The site on the UPF0122 protein Dpep_1842, from Dethiosulfovibrio, poses a problem of mixed chemistry. It is mostly helical, and it sets aromatic and aliphatic side chains among acidic and basic ones. A binder has to cover greasy surface while leaving the neighbouring charges with either water or a suitable partner.

The target sequence: MDANKLDRRFYIAGLYDLYGPVLTEKQRRIYEMHDLQDLSLSEISDELGISRQGISDQLQRARDRLDELENLLGFFERSAAWDGVYADVLRLVDLERDRLPSDFISEIRAILSEVD

The starting binder, a nanobody: QVQLVESGGGSVQAGGSLRLSCVASGDTYRIYGMGWFRQAPGKEREGVAALSTRNGKTYYADSVKGRFTVSLDNAKNTVYLQMNSLKPEDTALYYCAAFAPPPGSYYYTGGNIYWGQGTQVTVSA

Computed backbone of the complex, before any changes:
Amino acid sequence: MDANKLDRRFYIAGLYDLYGPVLTEKQRRIYEMHDLQDLSLSEISDELGISRQGISDQLQRARDRLDELENLLGFFERSAAWDGVYADVLRLVDLERDRLPSDFISEIRAILSEVD
Amino acid sequence: QVQLVESGGGSVQAGGSLRLSCVASGDTYRIYGMGWFRQAPGKEREGVAALSTRNGKTYYADSVKGRFTVSLDNAKNTVYLQMNSLKPEDTALYYCAAFAPPPGSYYYTGGNIYWGQGTQVTVSA
């Protein structure tokens, strides 16, 4: 599998984690059979009684919908940006740990863990 | 920016084992996938094994299934490749890869691929 196909597949998996509930039940089932259970288009076609082209079309529609949702809402990018902010705060706290009270450090870590 | 440093390459006889490691540093929180690619002389770089950092799903090239195992230690930002039952055709330069969005993009057009420098694996007959 080439690098660009893997990139696309991993990126779509990230979007699916966020937006999967917005997809139709059929789209979710077909995506999960293909991407999570590693079934081929032929195997899914045999299982569901839908043509191979029909399965391929539903996968493409699901991916297009996920891209559209991220283009409109940006939750994947925003989540990554906030994770970066939290990581930077913890890095600064660790750099200054010898100059900070331990209960202050514990409070900061507790606050940041609540945003999980 | 993400930096990737591979280690664990070397020479081994056919049937042997090696374990590759790759430590990610920098903006690692943006990574949504990690894995291993290889390039033998005169061939294109090909995916060997990779995993999603989001759901843990793994992918393997058919030629390595059952012999290689990819795994991730999130606490250390380290991806591993355990290579068992090595064959001469596994000889290649092995690259670590990380998949993440490009930094500072106004338009969300997909991800970006960060590459390590590579570590040589040589398998003697």

Residues are numbered sequentially along each chain, without an antibody numbering scheme. All structures and outcomes here are computed predictions, and none has been checked by experiment. Each step makes one or more swaps in the incumbent, the best design so far.

The first step pairs Y29I in CDR1 with K57F in CDR2. Y29 rests on target D83, G84 and A87, while K57 touches target L36 and forms a salt bridge with D38. In this binder, the pair is predicted to leave binding about the same, so the starting design stays. I29 keeps only A87, and F57 spreads over target L6, R9, F10, A13, D35 and L36. The added packing may simply offset what is given up.

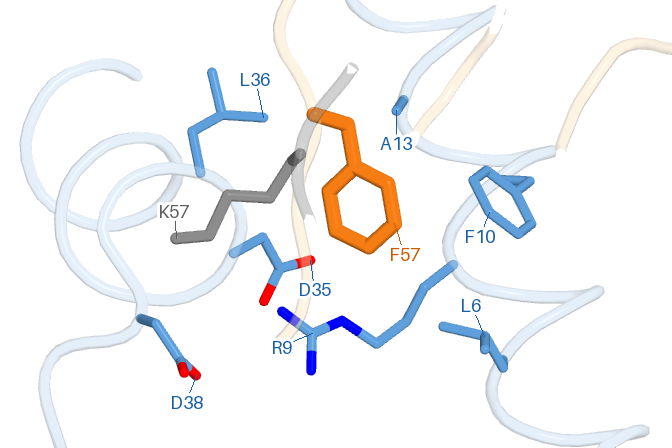
K57F near target L6, R9, F10, A13, D35, L36 and D38, with the old side chain in gray, the new one in orange and target residues in blue. Each close-up shows one of several predicted models, with close polar atoms joined by dashes; the text counts only contacts that most of the models share.

Next come K57P, replacing the same lysine beside target L36 and D38, and S105G, at a CDR3 position with no lasting contact. Predicted binding strength for this variant is higher than for the incumbent, and both swaps carry forward. P57 sits against target F10, A13 and L36, while G105 makes no stable contact. Binder R54 gains a salt bridge to target D83, and Y59 a hydrogen bond to the backbone of target M1. A compact, rigid ring plausibly suits this nonpolar patch, though the glycine may contribute.

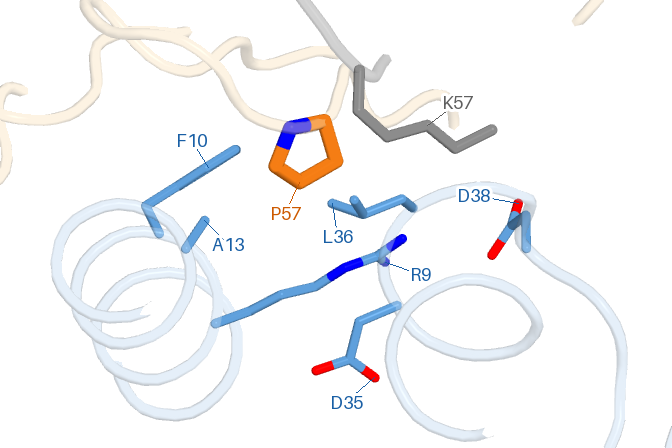
K57P beside target R9, F10, A13, D35, L36 and D38.

G33R in CDR1 is then combined with Y107K in CDR3. G33 only grazes target F10, whereas Y107 lies on target Y11, F76, E77 and A80. With these swaps, the modelled complex seems far more loosely bound, and no reliable pose emerges. Arginine may not fit the space glycine occupies, or lysine may be a poor substitute for a ring among aromatics.

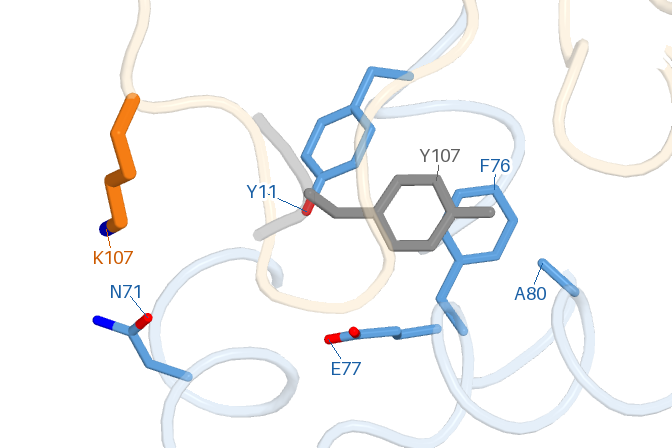
Y107K overlaid on the incumbent's pose, with target Y11, N71, F76, E77 and A80.

The following step makes L51Y in CDR2 and G111Q in CDR3, whose original residues just brush target F10 and D7, respectively. In this binder, the pair is expected to reduce binding. Y51 remains marginal, Q111 finds no steady partner, and binder R54 loses its bridge to target D83. These small contact changes do not clearly explain the drop.

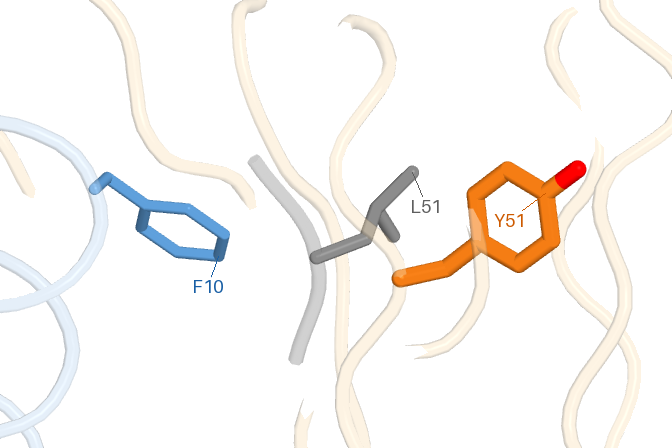
L51Y near target F10.

Y29V and Y32N both alter CDR1. Y29 now touches target A80, D83 and G84, while Y32 hydrogen-bonds to target D7 and packs against F10, Y11 and F76. Computed binding strength for the variant is lower than for the incumbent. V29 retains only G84, and N32 only F10. Losing a ring from the target's aromatic cluster is a likely cost, although the swaps are not separated.

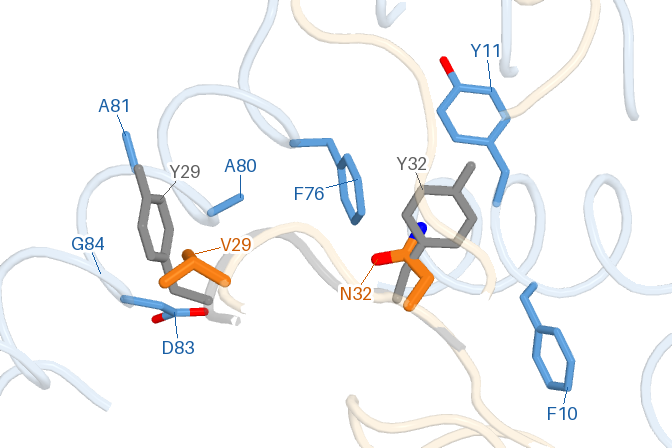
Y32N and Y29V with target F10, Y11, F76, A80, A81, D83 and G84.

Y32F, made alone, removes just the hydroxyl that bonds to target D7. With Y32F, the predicted complex seems about as tightly bound, and the incumbent stays. F32 packs against target D7, F10, Y11 and F76 without the hydrogen bond. The ring therefore appears to matter more than its hydroxyl.

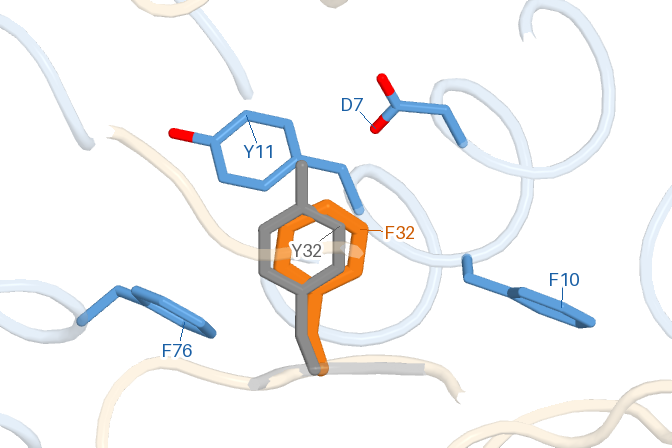
Y32F among target D7, F10, Y11 and F76.

Y59K changes a CDR2 tyrosine that lies against target M1 and L6 and hydrogen-bonds to the M1 backbone. In this binder, Y59K is predicted to reduce binding sharply. The variant has no dependable pose, and this time a single swap is responsible. Lysine probably covers the nonpolar surface poorly, and it would bring a positive charge near target R9.

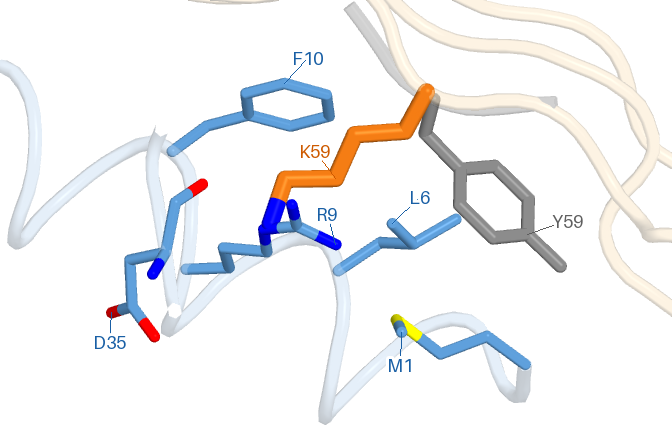
Y59K overlaid on the incumbent's pose, with target M1, L6, R9, F10 and D35.

L51D, P57R and G111M arrive together. L51 and G111 are marginal neighbours of target F10 and D7, while P57 rests on target F10, A13 and L36. Predicted binding strength for this variant falls far below the incumbent's. The pose moves: R57 forms a salt bridge with target D17, and M111 reaches target D7, F10, Y11 and F76, with a backbone hydrogen bond to D7. Binder Y32 loses both its D7 bond and its F10 contact, so the new interactions may come at the expense of better ones. D51 still hardly meets the target, and its charge could disturb the nanobody's own packing.

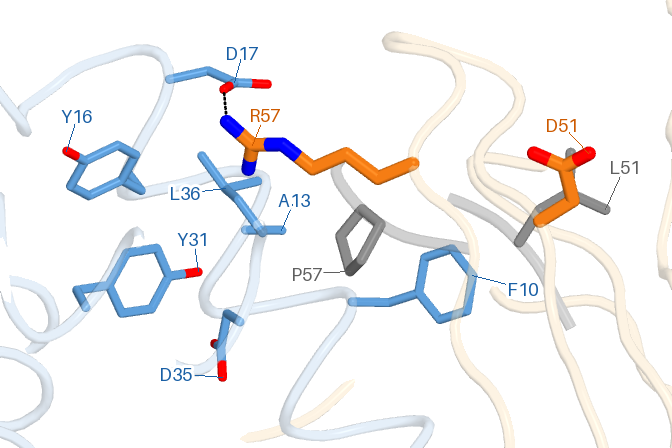
P57R and L51D with target F10, A13, Y16, D17, Y31, D35 and L36.

The next step combines Y32Q, A50D and G111Y. Y32 occupies the aromatic cluster, A50 in CDR2 touches target F10, and G111 skims target D7. With these swaps, the computed complex seems much more loosely bound, with no trustworthy pose. Removing a ring, placing a carboxylate against F10 and enlarging a glycine could each do harm.

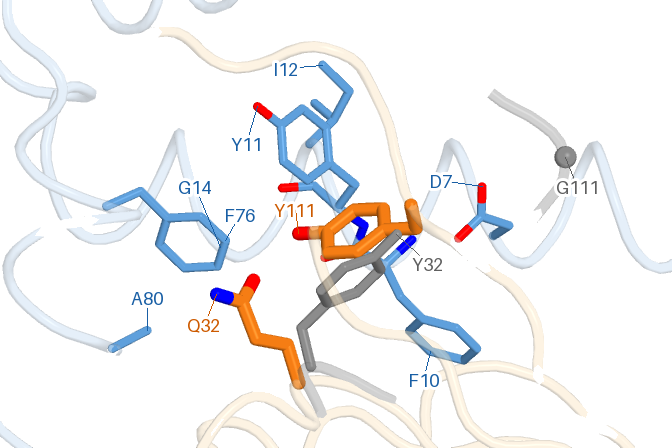
Y32Q and G111Y overlaid on the incumbent's pose, with target D7, F10, Y11, I12, G14, F76 and A80.

R54L in CDR2 accompanies Y108W in CDR3. R54 touches target F76 and bridges to D83, and Y108 leans on target Y11. In this binder, the pair is not expected to alter binding appreciably, and neither swap is kept. L54 preserves the F76 contact, while W108 touches target D7 as well as Y11. Either the salt bridge is worth little or the larger ring makes up for it.

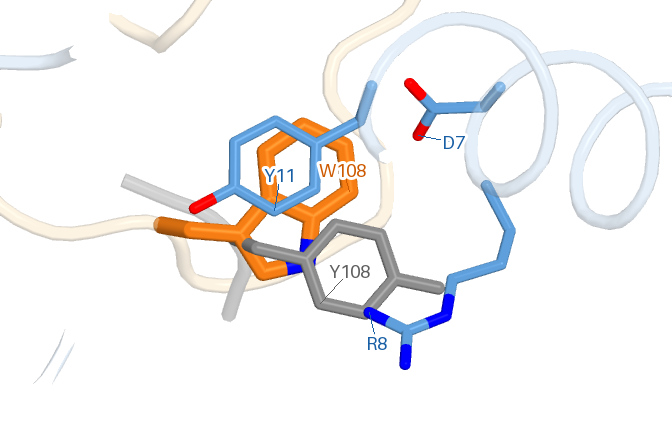
Y108W beside target D7, R8 and Y11.

G33Y, L51Y and S52L all enlarge residues near target F10, which G33 and L51 graze and S52, in CDR2, contacts directly. Modelled binding strength for the variant is far lower than for the incumbent, and no credible pose is found. Crowding is a plausible cause, particularly as both substitutions of G33 accompany a lost pose, but no swap is isolated.

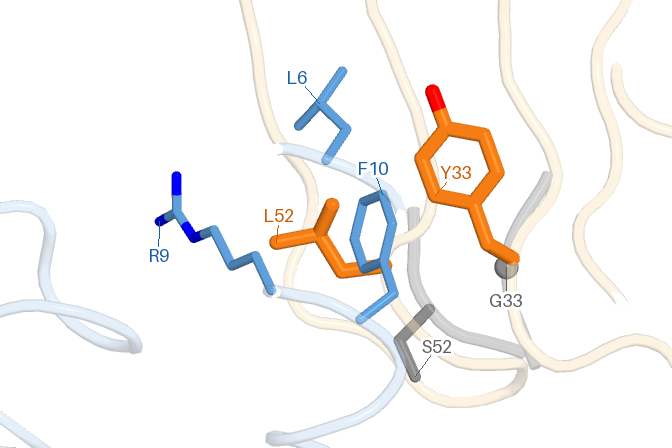
S52L and G33Y overlaid on the incumbent's pose, with target L6, R9 and F10.

P101L changes a CDR3 proline that has no persistent contact with the target. With P101L, the predicted complex seems more tightly bound, and this variant becomes the incumbent. L101 reaches target Y11 and F76. The gain belongs to this swap alone, probably because leucine extends nonpolar cover over the aromatic cluster without displacing existing contacts.

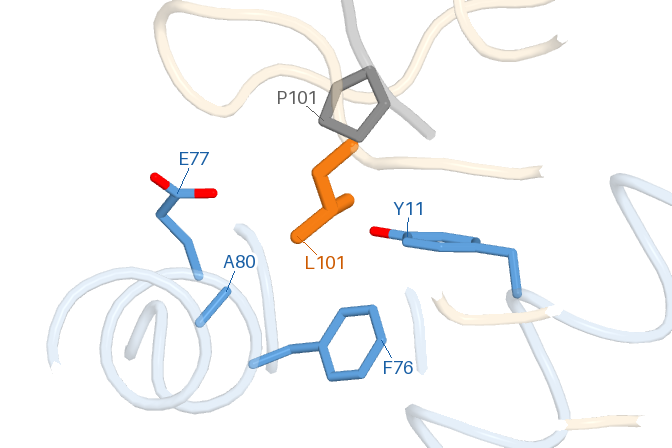
P101L near target Y11, F76, E77 and A80.

R54V is then tried with F99H and Y107L in CDR3. R54 touches target F76, F99 lies over target L6, D7 and F10, and Y107 now packs against target D7 and Y11 and hydrogen-bonds to D7. In this binder, the combination is predicted to reduce binding greatly. The pose shifts, leaving V54 on target D17 and L107 scarcely touching target N71. H99 hydrogen-bonds to D7 but leaves L6 and F10, which suggests that a polar bond cannot repay the lost aromatic packing.

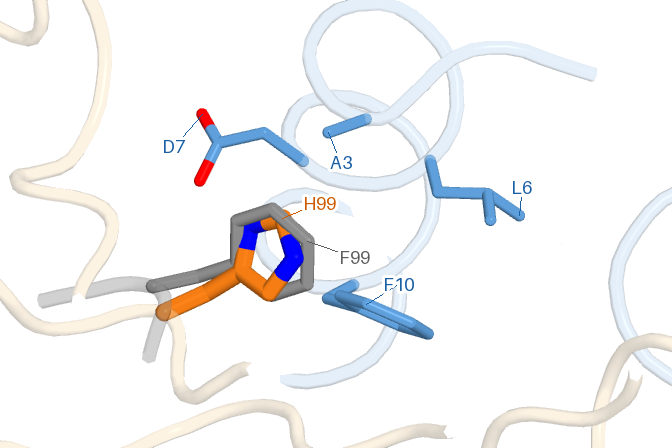
F99H with target A3, L6, D7 and F10.

Y32L and N55E follow. Y32 still bonds to target D7 within the aromatic cluster, and N55 in CDR2 lightly touches target D17. Computed binding strength for this variant is below the incumbent's. L32 keeps F10, Y11 and F76 but loses D7, and E55 has no steady contact. Since phenylalanine manages without the hydrogen bond, the likelier costs are the missing flat ring or repulsion between E55 and target D17.

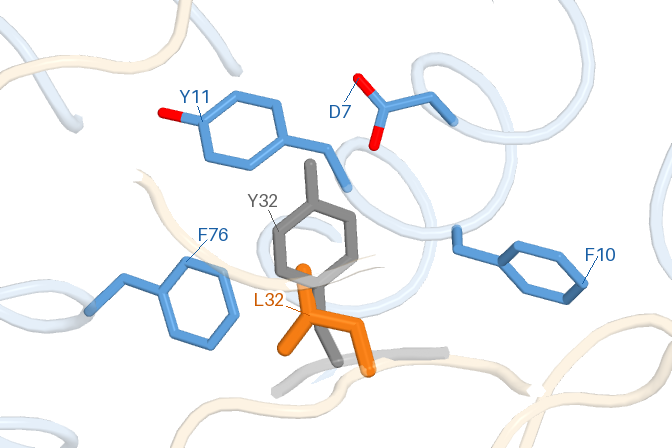
Y32L among target D7, F10, Y11 and F76.

Y29F takes the hydroxyl off a tyrosine now resting on target D83 and G84. With Y29F, the modelled complex seems just about as tightly bound, so the incumbent stands. F29 touches the same residues, suggesting that the hydroxyl adds little.

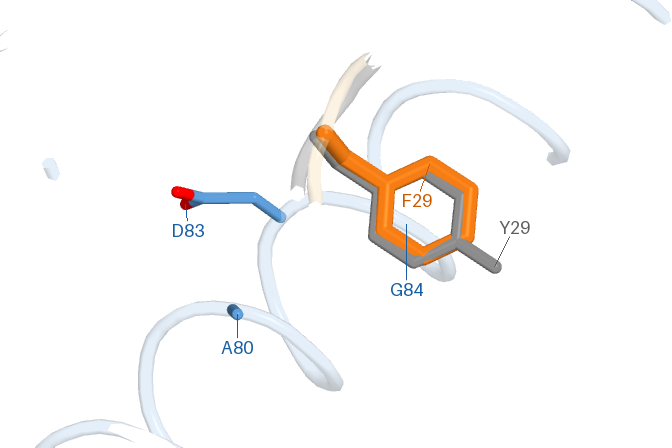
Y29F beside target A80, D83 and G84.

Another step joins Y32K, L51N and Y59F. Y32 holds its contacts with target D7, F10, Y11 and F76, L51 grazes F10, and Y59 bonds to the target M1 backbone while touching M1 and L6. In this binder, these swaps are expected to reduce binding steeply. K32 gains a salt bridge to D7 but loses F76, and N51 stays marginal. F59 packs against target M1, L6, R9 and F10 without the backbone bond. A charge among aromatics may be costly, though either other swap could share the blame.

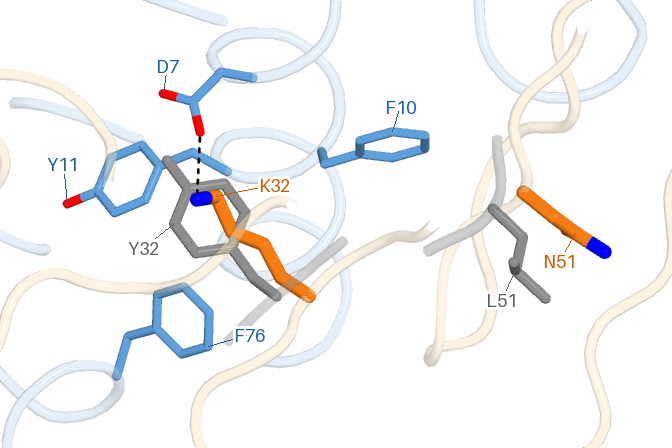
Y32K and L51N with target D7, F10, Y11 and F76.

Y29S, S52Y and Y106T span the three CDRs. Y29 touches target D83 and G84, S52 touches target F10, and Y106 has no regular contact. Predicted binding strength for the variant exceeds the incumbent's, and all three swaps carry forward. S29 keeps only D83, and T106 stays clear of the target. Y52 extends along target F10, A13, G14 and D17 and hydrogen-bonds to D17. Its ring may lie flat over the small A13 and G14 while its hydroxyl meets the acid, making it the likeliest contributor, although it is never tested alone.

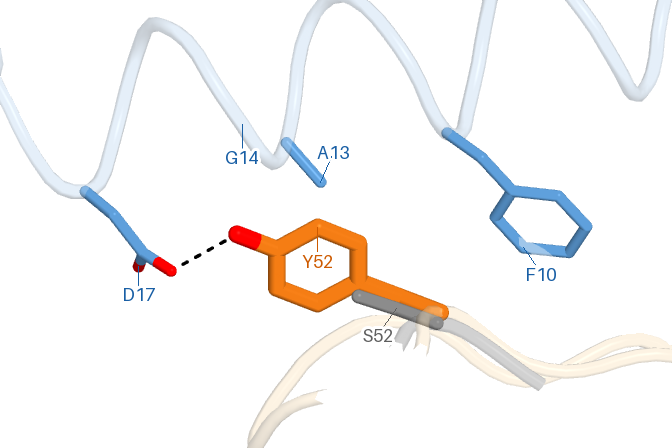
S52Y along target F10, A13, G14 and D17.

This variant is the overall best. It carries Y29S, S52Y, K57P, P101L, S105G and Y106T, has a confidently modelled interface, and is predicted to bind far better than the starting design.

Its sequence: QVQLVESGGGSVQAGGSLRLSCVASGDTSRIYGMGWFRQAPGKEREGVAALYTRNGPTYYADSVKGRFTVSLDNAKNTVYLQMNSLKPEDTALYYCAAFALPPGGTYYTGGNIYWGQGTQVTVSA

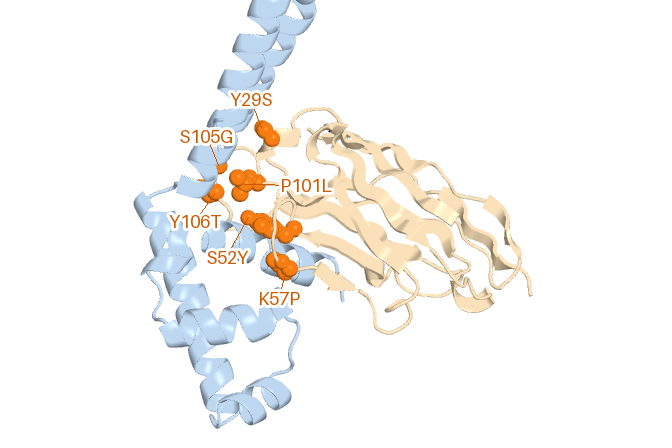
The whole final complex, with the target in pale blue, the binder in pale orange and side chains that differ from the start as orange spheres.

For this target, the predictions favor nonpolar cover over F10, Y11 and F76, with polar partners at the margins. On the binder, that means an aromatic ring at 32, either tyrosine or phenylalanine, and leucine at 101. It also means retaining F99 over target L6 and F10, Y107 against target D7 and Y11, and Y59 at target M1 and L6. Tyrosine at 52 and proline at 57 appear to suit the surface around target A13, though each arrives with other swaps. Binder framework residues F37, G47 and W115 meet the target's N-terminal end but are never varied, and position 29 seems permissive.

The predictions argue against lysine at binder position 59 and, less directly, against giving up the rings at 32, 99 or 107 or placing a charge beside target F10. Every variant that replaces the binder's G33, L51 or G111 fares worse, always with other changes present, so these are best left alone. A new salt bridge or a longer set of contacts is not in itself a sign of tighter predicted binding. The favored designs add well-fitted packing while keeping the existing aromatic contacts in place.